The target is an extracellular membrane protein with a CFEM domain, from sordariomyceta.

Target sequence, possibly a single domain: MKFIYFGILLAATTAYACGDNAYRCKNPDKSVSEEWDATHKICNNLKEDDCYCSHWAEYYCDPYGDNIQKFKDQCEDQGENWYWNEC

Starting antibody Fv, with each chain numbered sequentially: VH: QVQLVQSGAEVKKPGSSVKVSCKASGYTFTHYPISWVRQAPGQGLEYLGIINLENGRTNYNEKFKGRVTITADKSTSTAYMELSSLRSEDTAVYYCARWFESESPKVKKSDVWGQGTMVTVSS VL: DVVMTQSPLSLPVTLGQPASISCRSSQSLLRSNGNNSLYWFQQRPGQSPRRLIYKASNLDSGVPDRFSGSGSGTDFTLKISRVEAEDVGVYYCMQGHGGPPTFGQGTKLEIK

Here is the predicted structure of the unmutated complex.
Amino acid sequence: MKFIYFGILLAATTAYACGDNAYRCKNPDKSVSEEWDATHKICNNLKEDDCYCSHWAEYYCDPYGDNIQKFKDQCEDQGENWYWNEC
Amino acid sequence: QVQLVQSGAEVKKPGSSVKVSCKASGYTFTHYPISWVRQAPGQGLEYLGIINLENGRTNYNEKFKGRVTITADKSTSTAYMELSSLRSEDTAVYYCARWFESESPKVKKSDVWGQGTMVTVSS
Amino acid sequence: DVVMTQSPLSLPVTLGQPASISCRSSQSLLRSNGNNSLYWFQQRPGQSPRRLIYKASNLDSGVPDRFSGSGSGTDFTLKISRVEAEDVGVYYCMQGHGGPPTFGQGTKLEIK
């Protein structure tokens, strides 16, 4: 569900702030956008929402239940140097 | 191999600004964010903010919002921290750092810090 | 901001003896995922800080196993099982849970 705040310059699709169970795919050999592309694709396939992590200044996936472990596994399935971190 | 090298010490008057540089080498600059932390003499560490180096997004400690600006130059692999409207209590060593952590067992975890830049604010 | 309080502020220790440093936070650092966002740093004389422990109890790469961290919620402890000469320096705890990261005042470890 998307919200637009009148009188505030916010992106209509801007993610909410991450809580304690937000994760992102990481790879030291990839750009931040390539990491996001992997994260966002997995997150969408799991039908989970994005969130913004101010701690790292990056967007994360906010999975629930069994999708937490599925997200982590799918990050690592991208290849040998792929892992994940939390917000 | 991985290094963050900072600019030299500075002496400033109250009301002026300072801009500290942090040059990265040994890794792809835009793949990790850089944080800034300071340490006043005889005191502890204080967080200033962070920059995402690919897209330029920043997050600042609200205590310094309006006075601190963190920027970067991708072509020189250099991050900058500028602090304006300097006061004597801004006298500190300023550090840049590349923090890294993950719960994943696949990776080794370590941080990297610059050598620090002493900024002295006195009349 | 979350206030981090360390004790003792000065810790003289005999070589080969254990050392223990306490850190207390003004708010719980326990996240709903079970992790505590509590970190320990070492700053040797004339050097930049170095992280030793992340998330209360996990050693960073290359940190000797004589260092250990424990605790949860608001009370945390860093232990050195056998102090060596290279352990001289100031130790800081830091929280990464609420608001901006904040640090304790530091504990100066010295060889007596």

All structures and binding effects described here are computed predictions, not measurements.

The first variant combines VH Y32F and VH S104D, and is predicted to bind about as tightly as the start. VH Phe32 gives up only a glancing contact with target Pro28. VH Asp104 stays against target Tyr83 but leaves Trp84, and replaces serine's hydrogen bond to target Glu76 with a close approach of negative charges. The contacts don't explain why this is tolerated. The starting design remains the current lead.

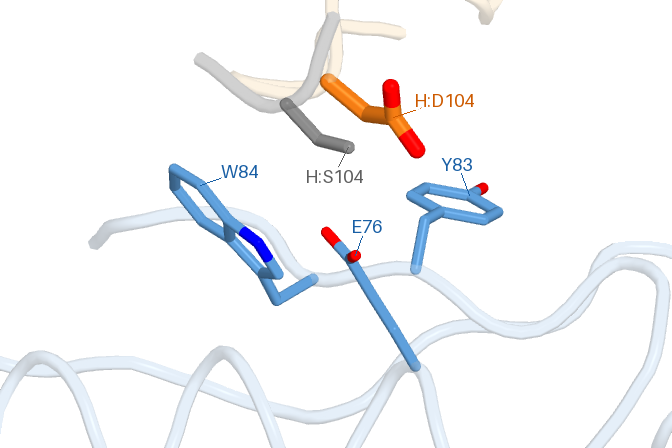
VH S104D beside target Glu76, Tyr83 and Trp84, with the old side chain gray, the new one orange and target residues blue. These views use one predicted model apiece and draw its polar contacts as dashes; the text goes by what most predictions agree on, which may be fewer bonds.

With VH N52W, binding is predicted to be weaker. VH Asn52 hydrogen-bonds to the backbone of target Ala57, and the much larger tryptophan probably cannot fit in its place, though the variant's pose is too uncertain to tell.

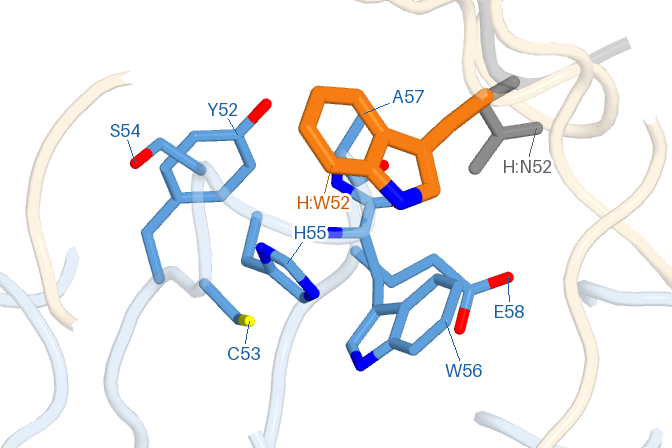
VH N52W laid onto the earlier pose, near target residues Tyr52 through Glu58.

VH E54R is also predicted to bind more weakly. The glutamate hydrogen-bonds to the backbone of target Val32 and Ser33, both in a helix, and to the Ser33 side chain. Arginine cannot be placed reliably, but as a hydrogen-bond donor it seems a poor substitute for an acceptor.

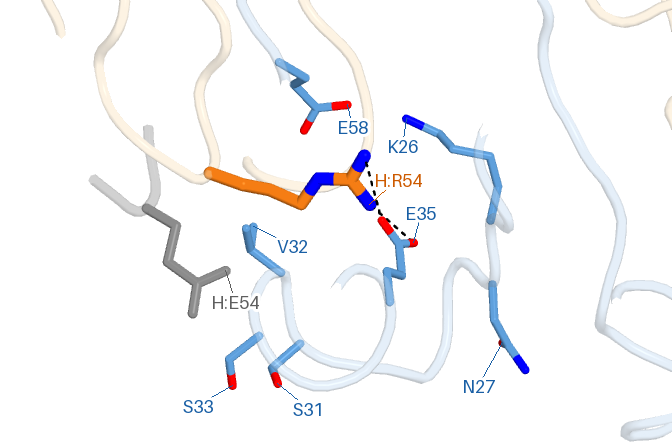
VH E54R with target Ser31, Val32, Ser33 and Glu35.

Next comes VH H31D, which weakens predicted binding. The histidine lies along target Asp29, Lys30 and Ser31 and hydrogen-bonds to the backbone of Pro28 and Lys30. No dependable structure emerges for the variant, but aspartate plausibly fails because it cannot donate to backbone carbonyls.

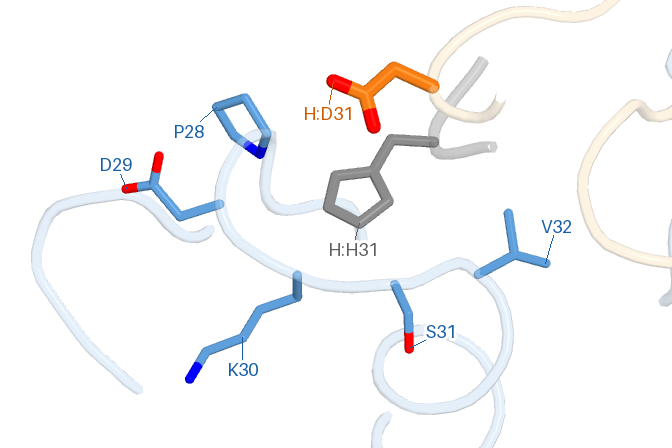
VH H31D alongside target residues Pro28 through Val32.

Pairing VH R57I with VH F100P gives a variant expected to bind more weakly. VH Arg57 rests on target Tyr52 and Tyr59 and hydrogen-bonds to the Ala57 backbone, while VH Phe100 leans on target Tyr83. Proline could distort CDR-H3, but the new arrangement is uncertain and neither edit can be blamed alone.

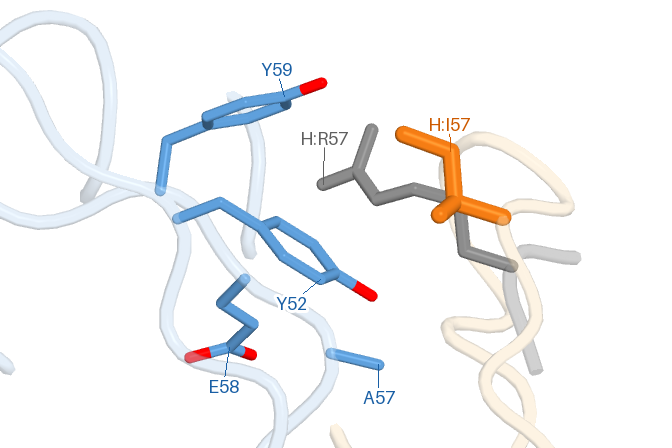
VH R57I among target Tyr52, Ala57, Glu58 and Tyr59.

VL R31K and VL G96I together are predicted to tighten binding. Like the arginine before it, VL Lys31 touches target Asp20 and hydrogen-bonds to the Cys87 backbone, but its salt bridge goes to Glu86 instead of Asp20. A positive charge thus stays in this acidic patch. VL Ile96 adds a hydrophobic side chain near target His55, though it only grazes that residue, as glycine did. Either edit could be responsible, and both are carried into the current lead.

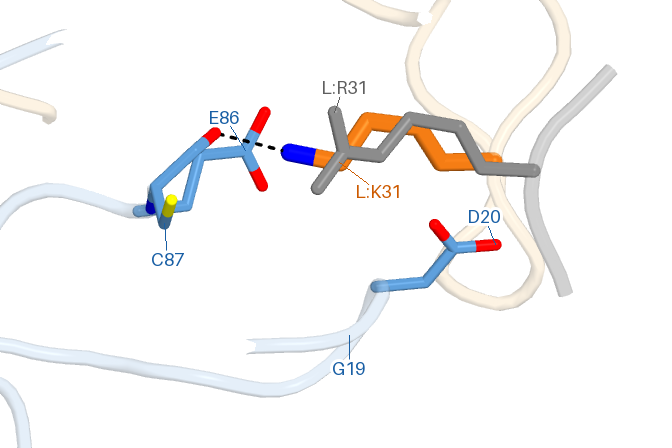
VL R31K with target Asp20, Glu86 and Cys87.

On this new background, VH H31D is again predicted to bind more weakly. Histidine's hydrogen bonds to the backbone of target Lys30 and Ser31 disappear, and aspartate finds no lasting partner. The disruption seems to spread: VH Glu54 loses hydrogen bonds to target Val32 and Ser33, and VH Asn59 loses its bond to target Tyr52.

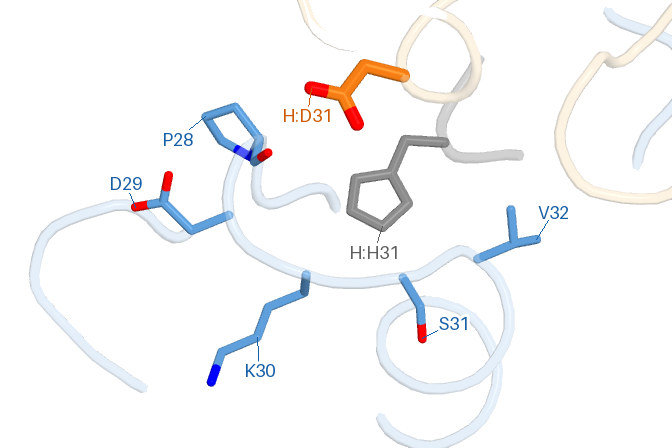
VH H31D near target Pro28, Asp29, Lys30 and Ser31.

Trimming a side chain with VL I96A leads to weaker predicted binding. Both residues merely brush target His55, so the contacts offer no explanation. Isoleucine's bulk may help shape CDR-L3, and it stays in the current lead.

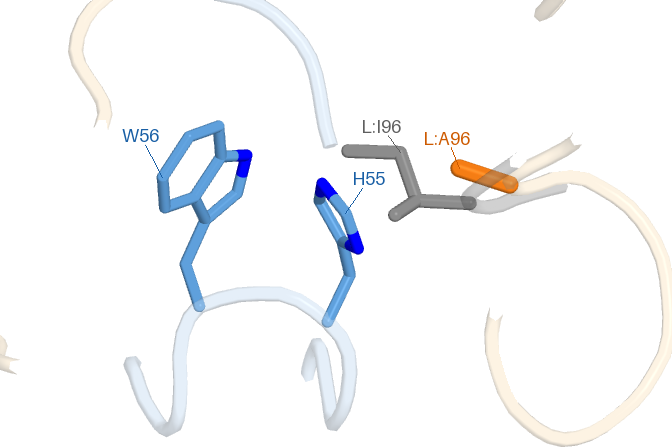
VL I96A next to target His55 and Trp56.

VH R57L is predicted to bind more tightly and becomes the current lead. Leucine keeps the contact with target Tyr59 while giving up arginine's others, including the hydrogen bond to Ala57 and a salt bridge with Glu58. VH Asn55 now hydrogen-bonds to target Glu58, and CDR-H3 contacts shift, with VH Phe100 replacing VH Glu101 against target Trp56. A compact hydrophobic side chain may suit the tyrosine surface. If so, the earlier isoleucine variant may have suffered from its different branching or from the accompanying proline.

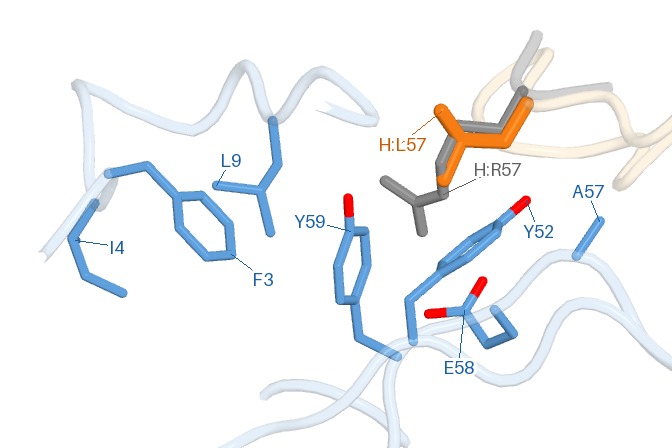
VH R57L with target Tyr52, Ala57, Glu58 and Tyr59.

Predicted binding tightens with VH H31K. Histidine hydrogen-bonded to the backbone of target Pro28 and Lys30. Lysine bonds to the backbone of Asn27 and Lys30, rests on Pro28 and reaches target Glu35 for a salt bridge. A long, positive donor appears to suit this site, which also fits aspartate's poor showing. Although VH Glu54 loses its backbone bonds to the target helix, the edit joins the current lead.

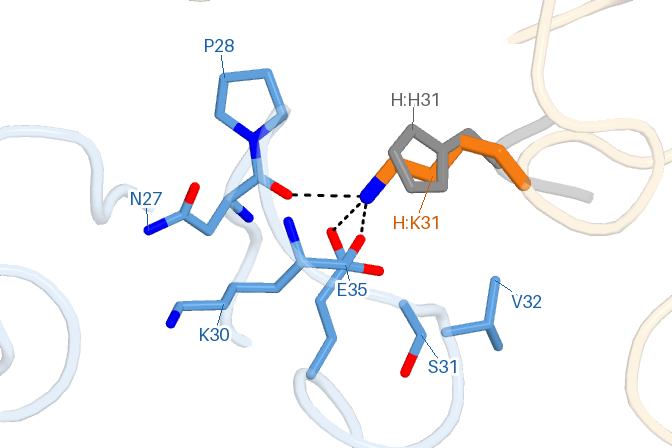
VH H31K with target Asn27, Pro28, Lys30 and Glu35.

The variant carrying VH E103D and VH S104N is predicted to bind far more weakly. VH Glu103 has no persistent target contact in the current lead, whereas aspartate sits against target Trp84 and Glu86, bringing like charges together. VH Asn104 touches target Tyr83 just as serine does. Repulsion is a plausible cause, but the edits' effects cannot be separated.

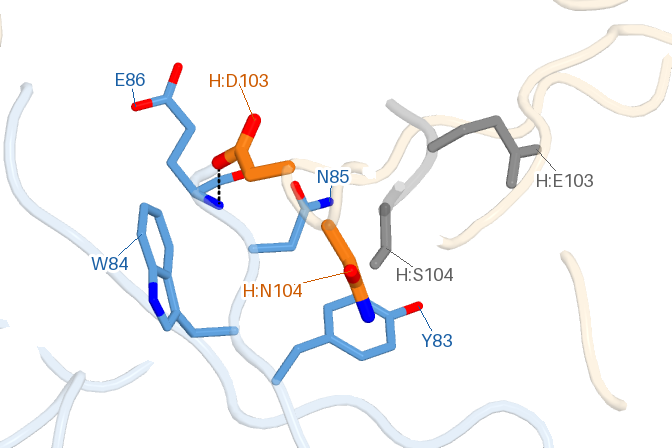
VH E103D and VH S104N near target Tyr83 through Glu86, with the old binder laid onto the new pose.

Combining VH S104N with VL G99P also makes predicted binding much weaker. This time the asparagine moves from target Tyr83 to Trp84, bonding to its backbone, and the proline loses glycine's faint contact with target His55. CDR-H3 gains contacts, but VL Lys31 loses its salt bridge to target Glu86, and VL Asn33 its hydrogen bonds to target Tyr23 and Glu86. Those losses may outweigh the gains. VH S104N is common to this variant and the previous one, which makes it a suspect without isolating it.

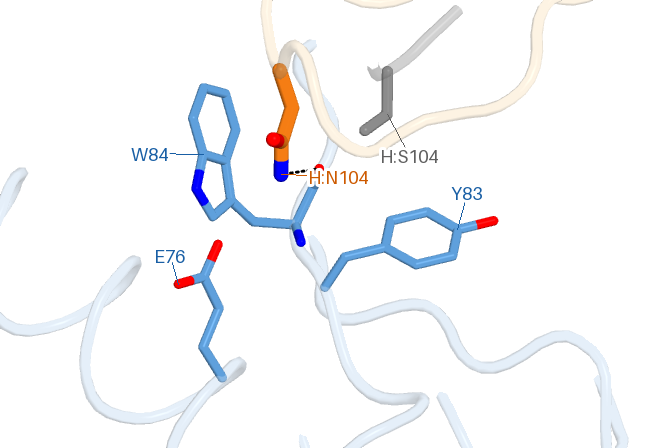
VH S104N near target Glu76, Tyr83 and Trp84, with the old binder laid onto the new pose.

VH N52R is expected to bind more weakly. The asparagine now hydrogen-bonds to both target Glu58 and the Ala57 backbone. Arginine forms a salt bridge with Glu58 and bonds to the Trp56 backbone instead, but VH Leu57 and VH Asn59 lose hold of target Tyr52. The longer side chain seems to win its salt bridge at its neighbors' expense.

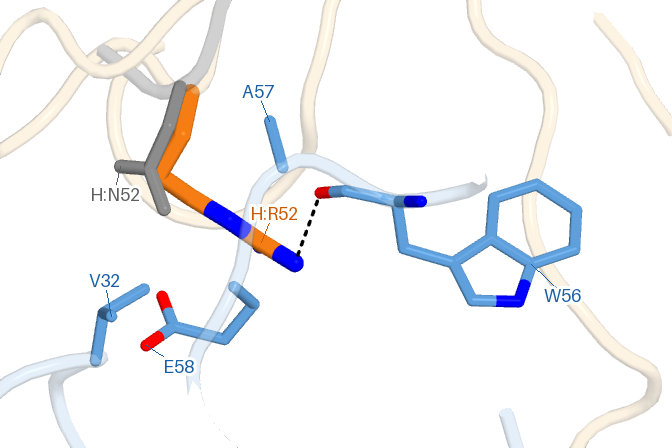
VH N52R with target Trp56, Ala57 and Glu58.

For VH T30R with VH E54T, the prediction is far weaker binding. VH residue 30 only skims target Val32, whether threonine or arginine. VH Thr54 still touches Val32 but lacks glutamate's hydrogen bond to target Ser33. That fits a need for an acceptor with enough reach, although the added arginine may contribute too.

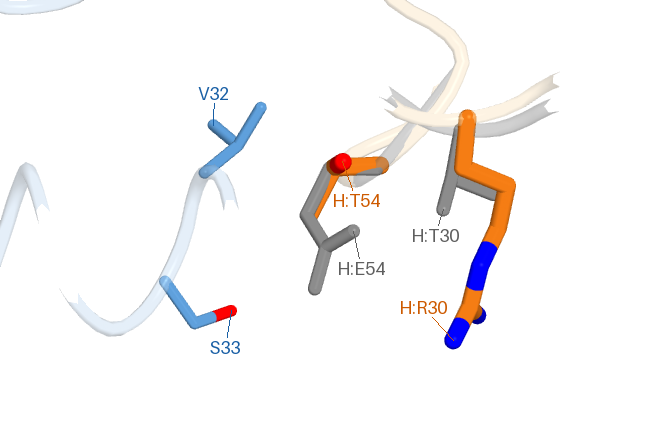
VH E54T and VH T30R beside target Val32 and Ser33.

VH N52F is predicted to bind much more weakly. The variant has no trustworthy pose, but phenylalanine's side chain cannot reproduce asparagine's hydrogen bonds to target Ala57 and Glu58. Taken with tryptophan and arginine, it suggests a site suited to a small polar residue.

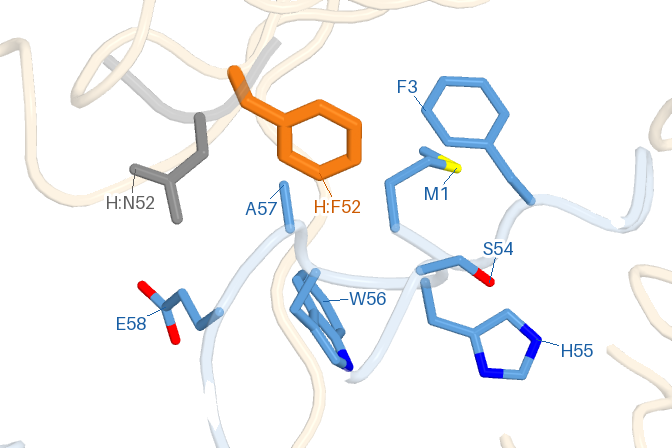
VH N52F near target residues Ser54 through Glu58.

The best design overall carries VH H31K, VH R57L, VL R31K and VL G96I. It is predicted to bind far more tightly than the start, with a confidently modelled interface.

Final sequence: VH: QVQLVQSGAEVKKPGSSVKVSCKASGYTFTKYPISWVRQAPGQGLEYLGIINLENGLTNYNEKFKGRVTITADKSTSTAYMELSSLRSEDTAVYYCARWFESESPKVKKSDVWGQGTMVTVSS VL: DVVMTQSPLSLPVTLGQPASISCRSSQSLLKSNGNNSLYWFQQRPGQSPRRLIYKASNLDSGVPDRFSGSGSGTDFTLKISRVEAEDVGVYYCMQIHGGPPTFGQGTKLEIK

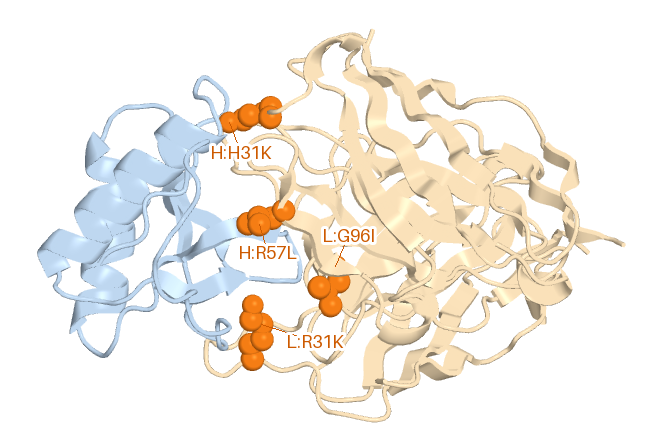
The final complex, with the target pale blue, the binder pale orange and side chains that differ from the start as orange spheres.

Against this target, the predictions favor lysine at VH 31, where it reaches target backbone carbonyls and Glu35. In CDR-H2 they favor a small polar asparagine at VH 52 for target Ala57 and Glu58, glutamate at VH 54 to accept a hydrogen bond from target Ser33, and hydrophobic leucine at VH 57 against target Tyr52 and Tyr59, supported by VH Asn59. The target's acidic Asp20 and Glu86 are well matched by positive and polar side chains, notably VL Lys31, VL Asn33 and VL Asn35. At VL 96, beside target His55, isoleucine is preferred to alanine.

The predictions argue against aspartate at VH 31, bulky residues at VH 52 and charge reversal at VH 54. Paired edits also suggest caution about shortening VH Glu54, placing asparagine at VH 104 or bringing an acid close to target Glu86. New contacts appear to be a poor trade when they cost the existing ones at target Tyr52 or Glu86.